The target is a histidine kinase/HSP90-like ATPase domain-containing protein from a Thermoleophilaceae bacterium.

Target sequence: MSAQPELIDLDAPLAGDFLAVVRLIIGGIAERVDFAFEEIDDLQLAVERLLAEAGTEGTVHLRFEVRDEAIRAHVGPLDERAVAHALRDGDAPLGELTLGRILTTVVDSFGVEDAGKDQIVVRLDKRRGWA

Starting antibody Fv, with heavy chain (HC) and light chain (LC) each numbered sequentially: VH: EVQLVESGGGLIQPGGSLRLSCAASGLIVSDYFMSWVRQAPGKGLEWVSVINPRGNTLYADSVKGRFTISRDNSKNTLYLQMNSLRAEDTAVYYCARGQPYFDSWGQGTLVTVSS VL: DIQMTQSPSSLSASVGDRVTITCQASQDILSVYNWYQQKPGKAPKLLIYDTNKLQTGVPSRFSGSGSGTDFTFTISSLQPEDIATYYCQQNYFGLYTFGQGTRLEIK

Computed backbone of the complex, before any changes:
């Protein structure tokens, strides 16, 4: 993979109509990287489900690091209390679909970074084509 | 409580084959990223391979083409098929769960590749 | 290729000392680093995840920090049971890489 990604930054309101715009932007970026349809849908779902946990007020910053065969999305700042609980896997009943299990299914890696003041940035890594 | 129990290690000659198993309880193997991580005697940890919930796989360059990770969901068991074994494959092999870090590990099983 | 250099490779310290171990990446391509403890004859154990978050059940004397290419693991007051080898680890789009390890001994 390239060591120097192209960076795309987007500041977006969390209001419902803008989620459709975010989906289109992700689709365009992923198509440029030649993601398969399922990989595009997976990245779109990951971001949409994460933003759904953030609620409908305020703004969010999206940064995409775009490499020849991979995309990293940084989503935040988000309220840690709203999102961290949804990301926990430990106490969910077997077979229950949590945000953490959804992300585990659809992205290759995810994690959180502190953004101060009880806020986090969520990192989502998706690559084109596994082995 | 999550438990991962590896088996199938042993002594094998160079060029031989072994299959390692990791029996899991307290988790559904197909819900998680599951990896093999090895450690040569007196050396550090080396990631070997991962399988994700969709069944996709990745391999370290040192084992590509020789090792195959797989799982049997009906037995809730992870496997590592090791072919064309070399002396440098001698290690304790651990089964581990997680991404982007390993939050559960088995006890390991020793593979020794020697004449 | 991302290389990780962990320092020191070994160290010896007294009970109560502050111990610092560093991990340095060859490039700034990930901001998520994890730390493991491995006692002799045992499997590794996760201590710190996502650079600075403490795994459940891990004593508060353990901490992590860092950004970019430089990451630090600290034991604020070394205890006898902390004899172990410590590893840093990062994940790059599903590929896991470990540092070479730091062996910690108590004087």
């Amino acid at each position: 993979m390239s060591a120097q990604p192209e960076l795309i930054d987007l500041d977006a309101p969390l209001a419902g109509d803008f989620l459709a715009v975010v989906r289109l932007i992700i689709g365009g970026i992923a198509e440029r990287v030649d993601f398969a349809f399922e990989e595009i849908d997976d990245l779109q779902l990951a971001v949409e489900r994460l933003l759904a946990e953030a609620g409908t007020e305020g703004t969010v910053h999206l940064r995409f690091e775009v490499r020849d065969e991979a995309i990293r999305a940084h989503v935040g700042p988000l309220d840690e209390r709203a999102v961290a609980h949804a990301l926990r896997d430990g106490d969910a009943p077997l077979g229950e679909l949590t945000l953490g299990r959804i992300l585990t299914t659809v992205v290759d890696s995810f994690g959180v970074e502190d953004a101060g003041k009880d806020q986090i940035v969520v990192r989502l890594d998706k690559r084109r084509g596994w082995a | 409580e999550v438990q991962l129990v590896e088996s199938g290690g042993g002594l094998i000659q160079p060029g031989g084959s072994l299959r390692l198993s990791c029996a899991a309880s307290g988790l559904i193997v197909s819900d998680y990223f599951m990896s093999w991580v090895r450690q040569a005697p007196g050396k550090g940890l080396e990631w070997v391979s991962v399988i994700n919930p969709r069944g996709n796989t990745l391999y370290a360059d040192s084992v590509k083409g020789r090792f195959t990770i797989s799982r049997d969901n009906s037995k809730n068991t992870l496997y590592l098929q090791m072919n064309s074994l070399r002396a440098e494959d001698t290690a304790v092999y651990y089964c581990a769960r997680g991404q982007p870090y390993f939050d559960s590990w088995g006890q390991g099983t020793l593979v020794t590749v020697s004449s | 290729d991302i290389q990780m250099t962990q320092s020191p490779s070994s160290l010896s310290a007294s009970v109560g000392d502050r111990v610092t171990i560093t991990c340095q990446a060859s490039q700034d391509i990930l901001s998520v680093y994890n730390w493991y403890q491995q006692k002799p004859g045992k499997a590794p154990k996760l201590l710190i995840y996502d650079t600075n978050k403490l795994q459940t059940g891990v004593p508060s004397r353990f901490s992590g920090s860092g950004s970019g290419t430089d990451f630090t693991f600290t034991i604020s007051s070394l205890q006898p049971e902390d004899i172990a080898t410590y590893y840093c680890q990062q994940n790059y789009f599903g590929l896991y890489t470990f540092g070479q390890g730091t062996r910690l001994e108590i004087k």

Every structure and effect described here comes from computational prediction, not measurement.

Here is the call for HC Tyr32Gln + HC Asn52Ala + LC Ile29Tyr + LC Asp50Leu: predicted binding is sharply down. In the starting design, HC Tyr32 in CDR-H1 hydrogen-bonds to target Arg101, HC Asn52 lies against target Trp130, and the LC Ile29 backbone bonds to target Arg72. The variant has no reliable pose, so its contacts cannot explain the loss. The starting design remains the incumbent.

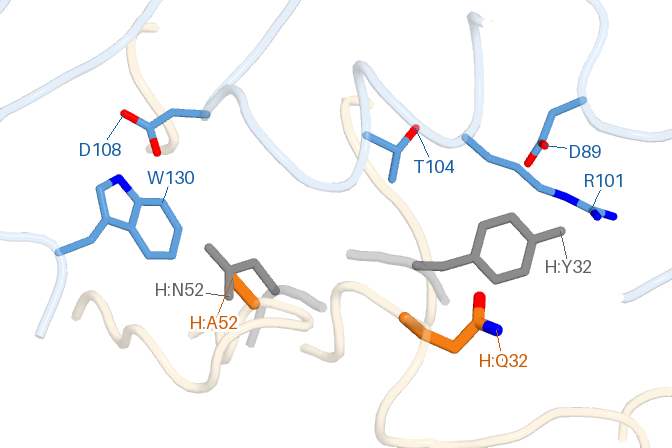
HC Tyr32Gln + HC Asn52Ala near target Arg101 and Trp130, with old side chains gray, new ones orange and target residues blue. These views use one predicted model apiece and draw its polar contacts as dashes; some don't hold up in repeat predictions, and the text doesn't count them.

As long as HC Leu58Phe + LC Ile29Val + LC Phe93Tyr is included, the binder is expected to underperform the incumbent. LC Tyr93 in CDR-L3 adds hydrogen bonds to target Glu65 and Arg67 but leaves Lys126 and Arg127. HC Phe58 trades target Trp130 for Asp108 and Arg127. HC Phe33 and HC Asn52 also lose that tryptophan, and HC Tyr32 loses its bond to target Arg101. These losses may outweigh the new polar contacts.

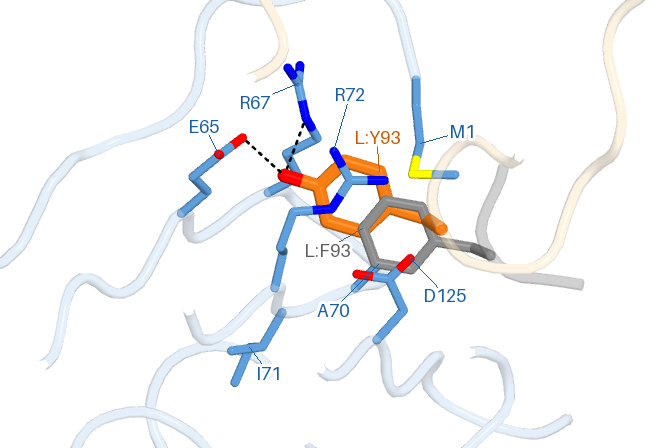
LC Phe93Tyr with target Glu65, Arg67 and Arg72.

Grafting LC Ile29Phe + LC Leu30Asp onto the incumbent improves its modelled grip on the target. In CDR-L1, LC Leu30 only grazes target Arg72, whereas the aspartate bonds to it through the backbone and also hydrogen-bonds to target His74. LC Phe29 keeps its own backbone bond to Arg72. The added bonds plausibly offset placing a carboxylate near target Glu65 and Glu113. Both replacements carry forward.

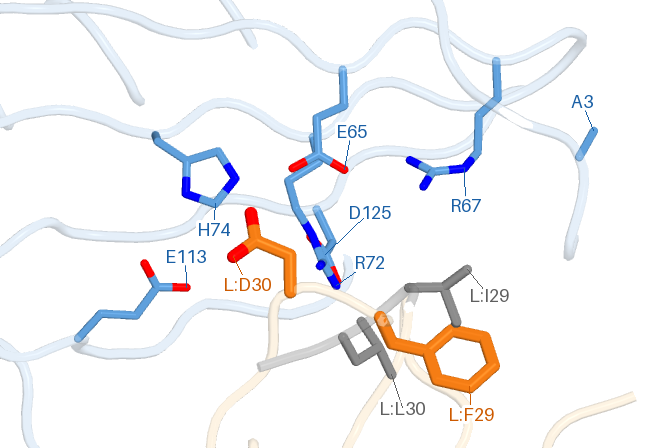
LC Ile29Phe + LC Leu30Asp with target Glu65, Arg72, His74 and Glu113.

Once HC Tyr101Phe + LC Val32Tyr + LC Tyr33His + LC Gly94Arg is adopted, the binder is predicted to bind more tightly. Where glycine offers almost nothing, LC Arg94 forms a salt bridge with target Asp108, rests against Trp130 and bonds to the backbone of Arg127 and Gly129. A long, positive side chain suits an acid flanked by backbone carbonyls. LC Tyr32 reaches target Arg72 and Arg123 and hydrogen-bonds to Glu113. The other two positions make no lasting contact, so LC Arg94 and LC Tyr32 are the likelier contributors. This design becomes the incumbent.

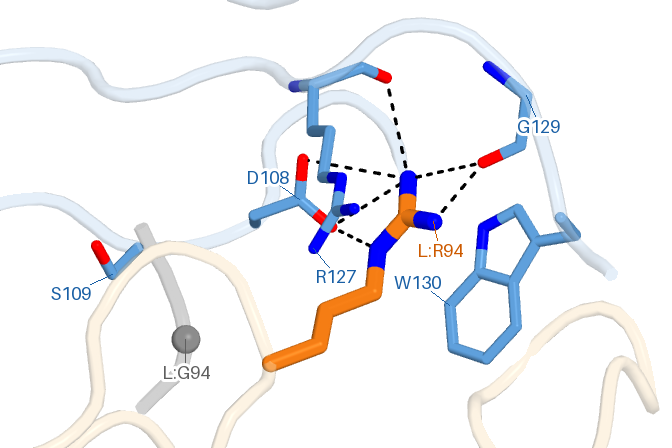
LC Gly94Arg with target Asp108, Arg127, Gly129 and Trp130.

Next is HC Phe33Pro + LC Asp30Phe + LC Tyr32Ile + LC Arg94Gly. Predicted outcome: loss of affinity. LC Gly94 surrenders all the arginine's contacts, and LC Ile32 cannot hydrogen-bond to target Glu113. HC Pro33 just brushes target Thr104, where the phenyl ring also covers Asp108 and Trp130. LC Phe30 finds target Pro5 and Arg67 but gives up the salt bridge that LC Asp30 makes to Arg72 in the incumbent. Any of these could contribute.

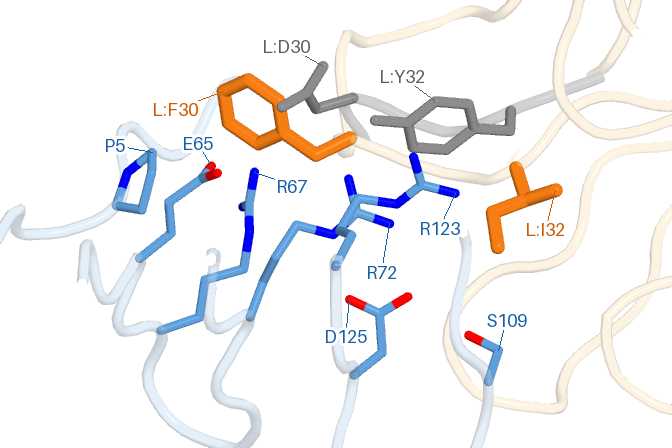
LC Asp30Phe + LC Tyr32Ile with target Pro5, Arg67, Arg72 and Arg123.

Applied to the incumbent, HC Phe33Leu + LC Tyr32Asp + LC Tyr92Gln + LC Arg94Leu disfavors binding in the model. LC Leu94 still lies against target Asp108 and Trp130 but forms no salt bridge or hydrogen bonds, suggesting that bulk alone is insufficient here. HC Leu33 retains only target Trp130, while LC Asp32 and LC Gln92 have no steady partner.

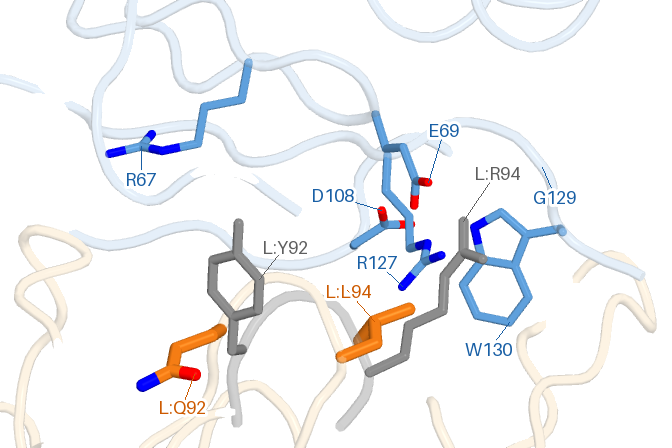
LC Tyr92Gln + LC Arg94Leu with target Arg67, Asp108 and Trp130.

The call for HC Tyr32Thr + HC Arg54Leu + HC Leu58Pro + LC Asp30Val is that computed binding is far down. No dependable pose emerges. In the incumbent, HC Arg54 in CDR-H2 pairs with target Glu38 and Asp42, and HC Tyr32 bonds to target Asp89 and Arg101. Leucine cannot pair with acids, and threonine is probably too short to stand in for tyrosine.

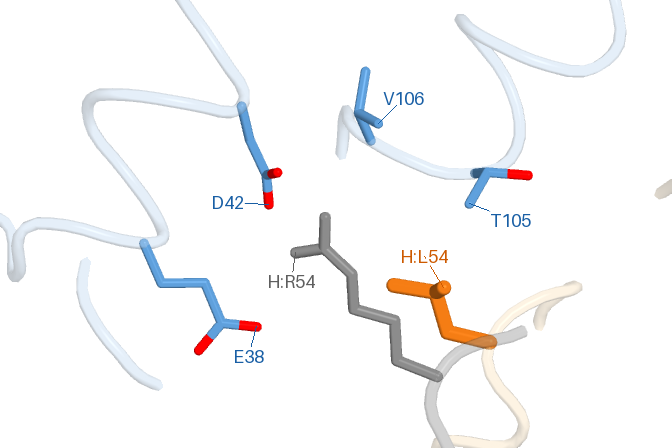
HC Arg54Leu with target Glu38, Asp42 and Thr105.

With HC Pro53Val + LC Asp30Trp + LC Tyr92Met included, the binder is expected to outbind the incumbent. LC Trp30 spreads across target Glu65, Arg67, Ala70, Ile71 and Arg72 and keeps the backbone bond to Arg72. Broad ring contact and relief of the repulsion from Glu65 may more than repay the lost salt bridge. HC Val53 covers both Thr104 and Thr105 on a target helix, where proline meets only Thr104. LC Met92 has no stable contact, and LC Tyr32 shifts to target Ser109, Phe110 and Asp125. All three replacements carry forward.

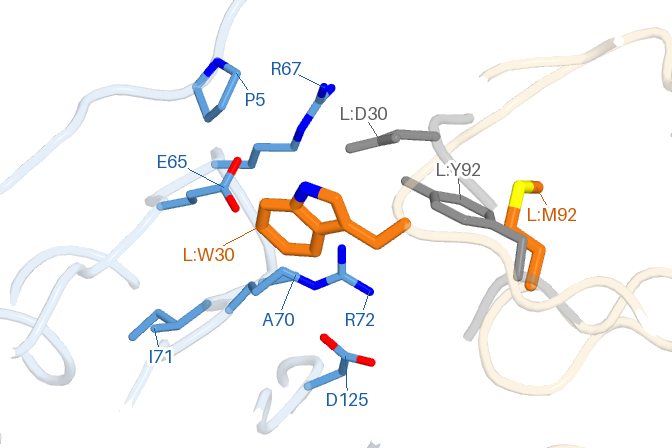
LC Asp30Trp + LC Tyr92Met with target Glu65, Arg67, Ala70, Ile71 and Arg72.

Grafting LC Asn91Val + LC Phe93Thr onto the incumbent loosens its predicted grip. LC Phe93 lies across target Ala70, Asp108, Asp125, Lys126 and Arg127, and the smaller threonine keeps only Arg127. LC Asn91 has just a glancing contact with target Ser109 to lose, so the missing ring is the likelier cause. HC Asp31 also loses its salt bridge to target Arg101.

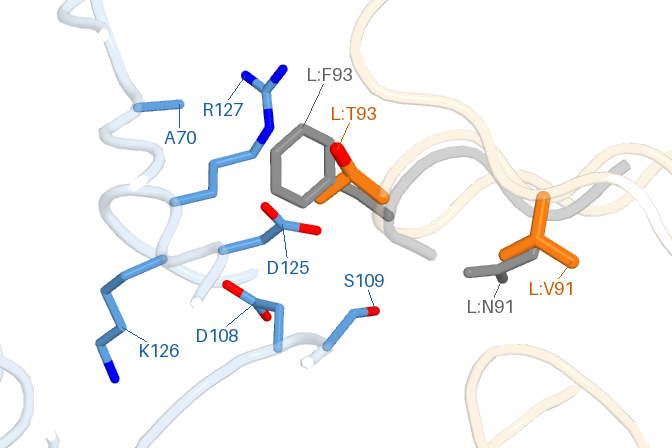
LC Asn91Val + LC Phe93Thr with target Ser109, Asp125, Lys126 and Arg127.

Once HC Tyr32Leu + HC Asn52Tyr + HC Thr57Leu + LC Trp30Glu is adopted, the binder is predicted to bind much more loosely. The model finds no convincing placement. Glutamate removes the broad indole and may restore repulsion from target Glu65, while HC Leu32 cannot hydrogen-bond to target Arg101. HC Asn52 and HC Thr57 both engage target Trp130 in the incumbent, so that site may suffer too.

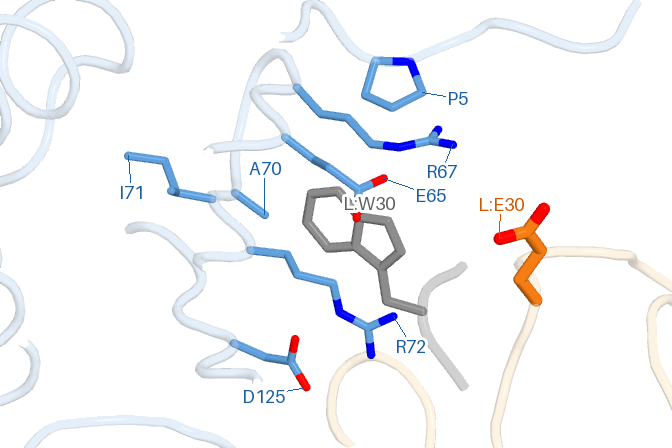
LC Trp30Glu, overlaid on the incumbent's pose, with target Glu65, Arg67 and Arg72.

Next is HC Phe33Leu + HC Val53Ile + HC Gln99Pro. Predicted outcome: a large loss of affinity. The pose is uncertain. HC Gln99 in CDR-H3 normally bonds to target Ser109 and the Asp108 backbone, which proline's side chain cannot do. The other replacements alter the groups resting on target Thr104, and the effects cannot be separated.

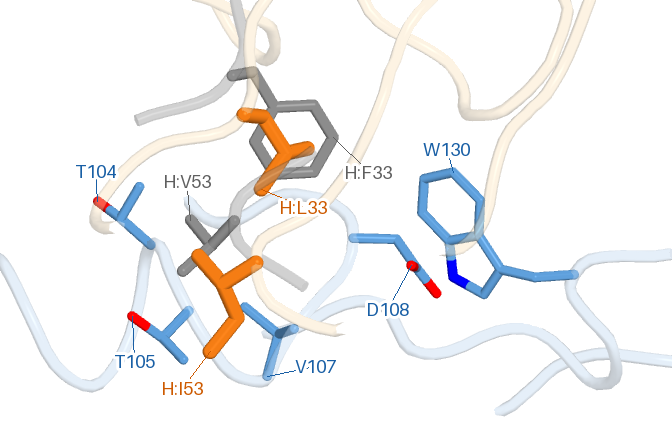
HC Phe33Leu + HC Val53Ile with target Thr104, Thr105 and Trp130.

Applied to the incumbent, LC Trp30Phe + LC Arg94Gly strongly disfavors modelled binding. LC Phe30 keeps the backbone bond to target Arg72, but its ring meets only Glu65. LC Gly94 loses the salt bridge to target Asp108 and the bonds to the Gly129 and Trp130 backbone. The binder shifts on the target, consistent with these two positions helping to hold it in place.

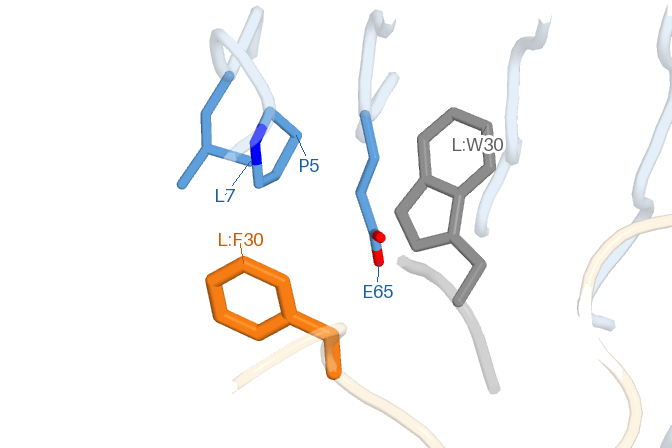
LC Trp30Phe with target Pro5, Leu7 and Glu65, the incumbent overlaid on the new pose.

For HC Tyr32Pro + HC Val53Asp + HC Asn56Ser + LC Tyr32Lys, the call is that predicted binding is steeply down. Without a trustworthy pose, the reasons are tentative. Proline removes the hydroxyl serving target Arg101, aspartate puts charge where valine packs against the target threonines, and serine shortens a neighbor of target Trp130. LC Lys32 might pair with target Asp125 but lacks the ring that lies on Ser109 and Phe110.

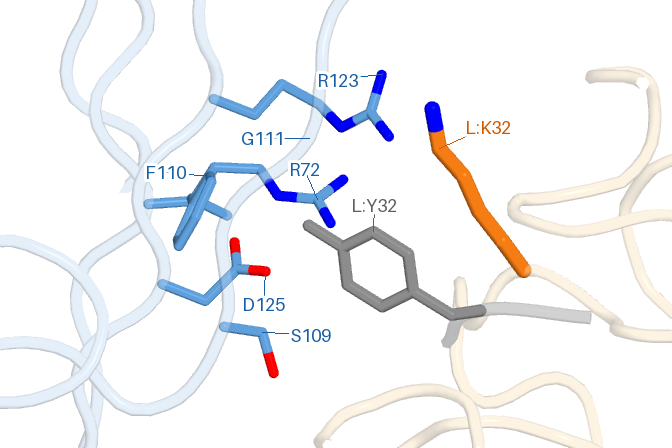
LC Tyr32Lys, overlaid on the incumbent's pose, with target Ser109, Phe110 and Asp125.

As long as HC Val53Arg + HC Arg54Lys + HC Gln99His is included, the binder is expected to fall far short of the incumbent. This design also yields no reliable pose. Arginine may crowd target Thr104 and Thr105, and histidine may miss the bonds HC Gln99 makes. HC Lys54 preserves the charge facing target Asp42, though with a different reach and geometry.

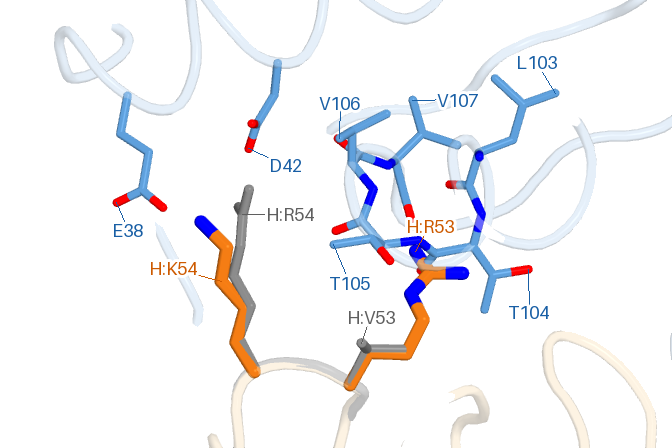
HC Val53Arg + HC Arg54Lys, overlaid on the incumbent's pose, with target Asp42, Thr104 and Thr105.

Grafting HC Leu58Asn + LC Tyr32Leu onto the incumbent greatly loosens its computed grip. HC Asn58 hardly reaches target Trp130, which leucine packs against. LC Leu32 meets only target Arg123, giving up Ser109, Phe110 and the hydrogen bond to Asp125. The bonds from HC Tyr32 to target Arg101 and HC Thr57 to target Trp130 also disappear, so the disruption seems to spread.

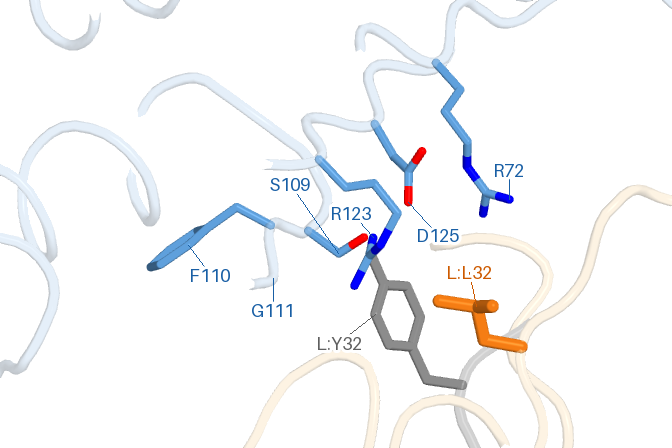
LC Tyr32Leu with target Ser109, Phe110, Arg123 and Asp125.

Once HC Ile28Thr + LC Trp30Phe + LC Tyr32Val + LC Arg94Gly is adopted, the binder is predicted to bind more loosely. HC Thr28 loses the hydrophobic contact with target Leu94, LC Val32 meets only target Glu113, and LC Phe30 and LC Gly94 scarcely engage as the pose moves. The drop is smaller than for LC Trp30Phe + LC Arg94Gly alone, which the contacts do not clearly explain.

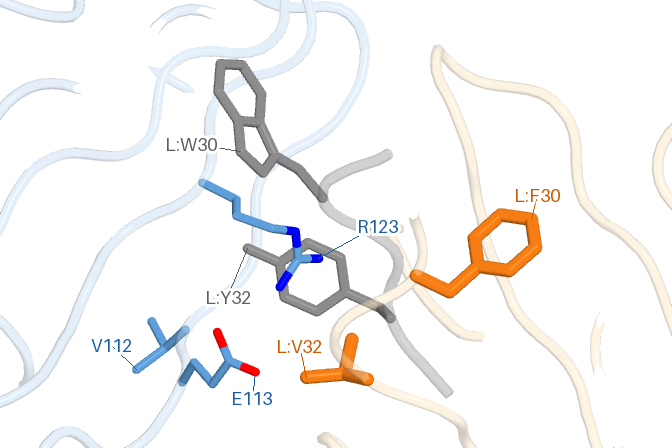
LC Trp30Phe + LC Tyr32Val with target Val112, Glu113 and Arg123, the incumbent overlaid on the new pose.

The best design overall carries HC Pro53Val + HC Tyr101Phe + LC Ile29Phe + LC Leu30Trp + LC Val32Tyr + LC Tyr33His + LC Tyr92Met + LC Gly94Arg. It is predicted to bind far better than the starting design, with a confidently modelled interface.

Final sequence: VH: EVQLVESGGGLIQPGGSLRLSCAASGLIVSDYFMSWVRQAPGKGLEWVSVINVRGNTLYADSVKGRFTISRDNSKNTLYLQMNSLRAEDTAVYYCARGQPFFDSWGQGTLVTVSS VL: DIQMTQSPSSLSASVGDRVTITCQASQDFWSYHNWYQQKPGKAPKLLIYDTNKLQTGVPSRFSGSGSGTDFTFTISSLQPEDIATYYCQQNMFRLYTFGQGTRLEIK

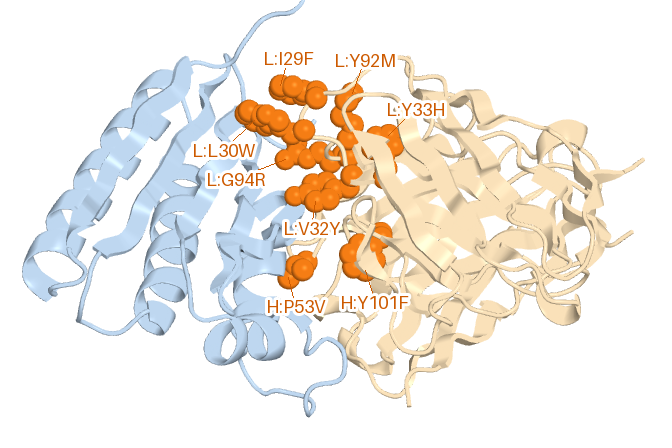
The final complex, with the target pale blue, the binder pale orange and side chains that differ from the start as orange spheres.

The predictions favor large aromatics on the target's strands: LC Trp30 across the stretch from Glu65 to Arg72, LC Phe93 over Asp125 to Arg127, and LC Tyr32 against Ser109 and Phe110 with a hydrogen bond to Asp125. They also favor a long positive side chain, LC Arg94, pairing with target Asp108 and bonding to the nearby loop backbone.

On the heavy chain, the favored pattern has HC Asp31 and HC Tyr32 engaging target Arg101, HC Arg54 facing target Asp42, and a compact hydrophobe at HC 53 against target Thr104 and Thr105. HC Gln99 bonds to target Asp108 and Ser109, while HC Phe33, HC Asn52, HC Asn56 and HC Leu58 surround target Trp130.

Designs fare worse in the model when they shrink these aromatics, remove LC Arg94, put charge at HC 53, or replace HC Tyr32, HC Leu58 or HC Gln99. Every replacement is tested alongside others, so each single-position preference remains an inference.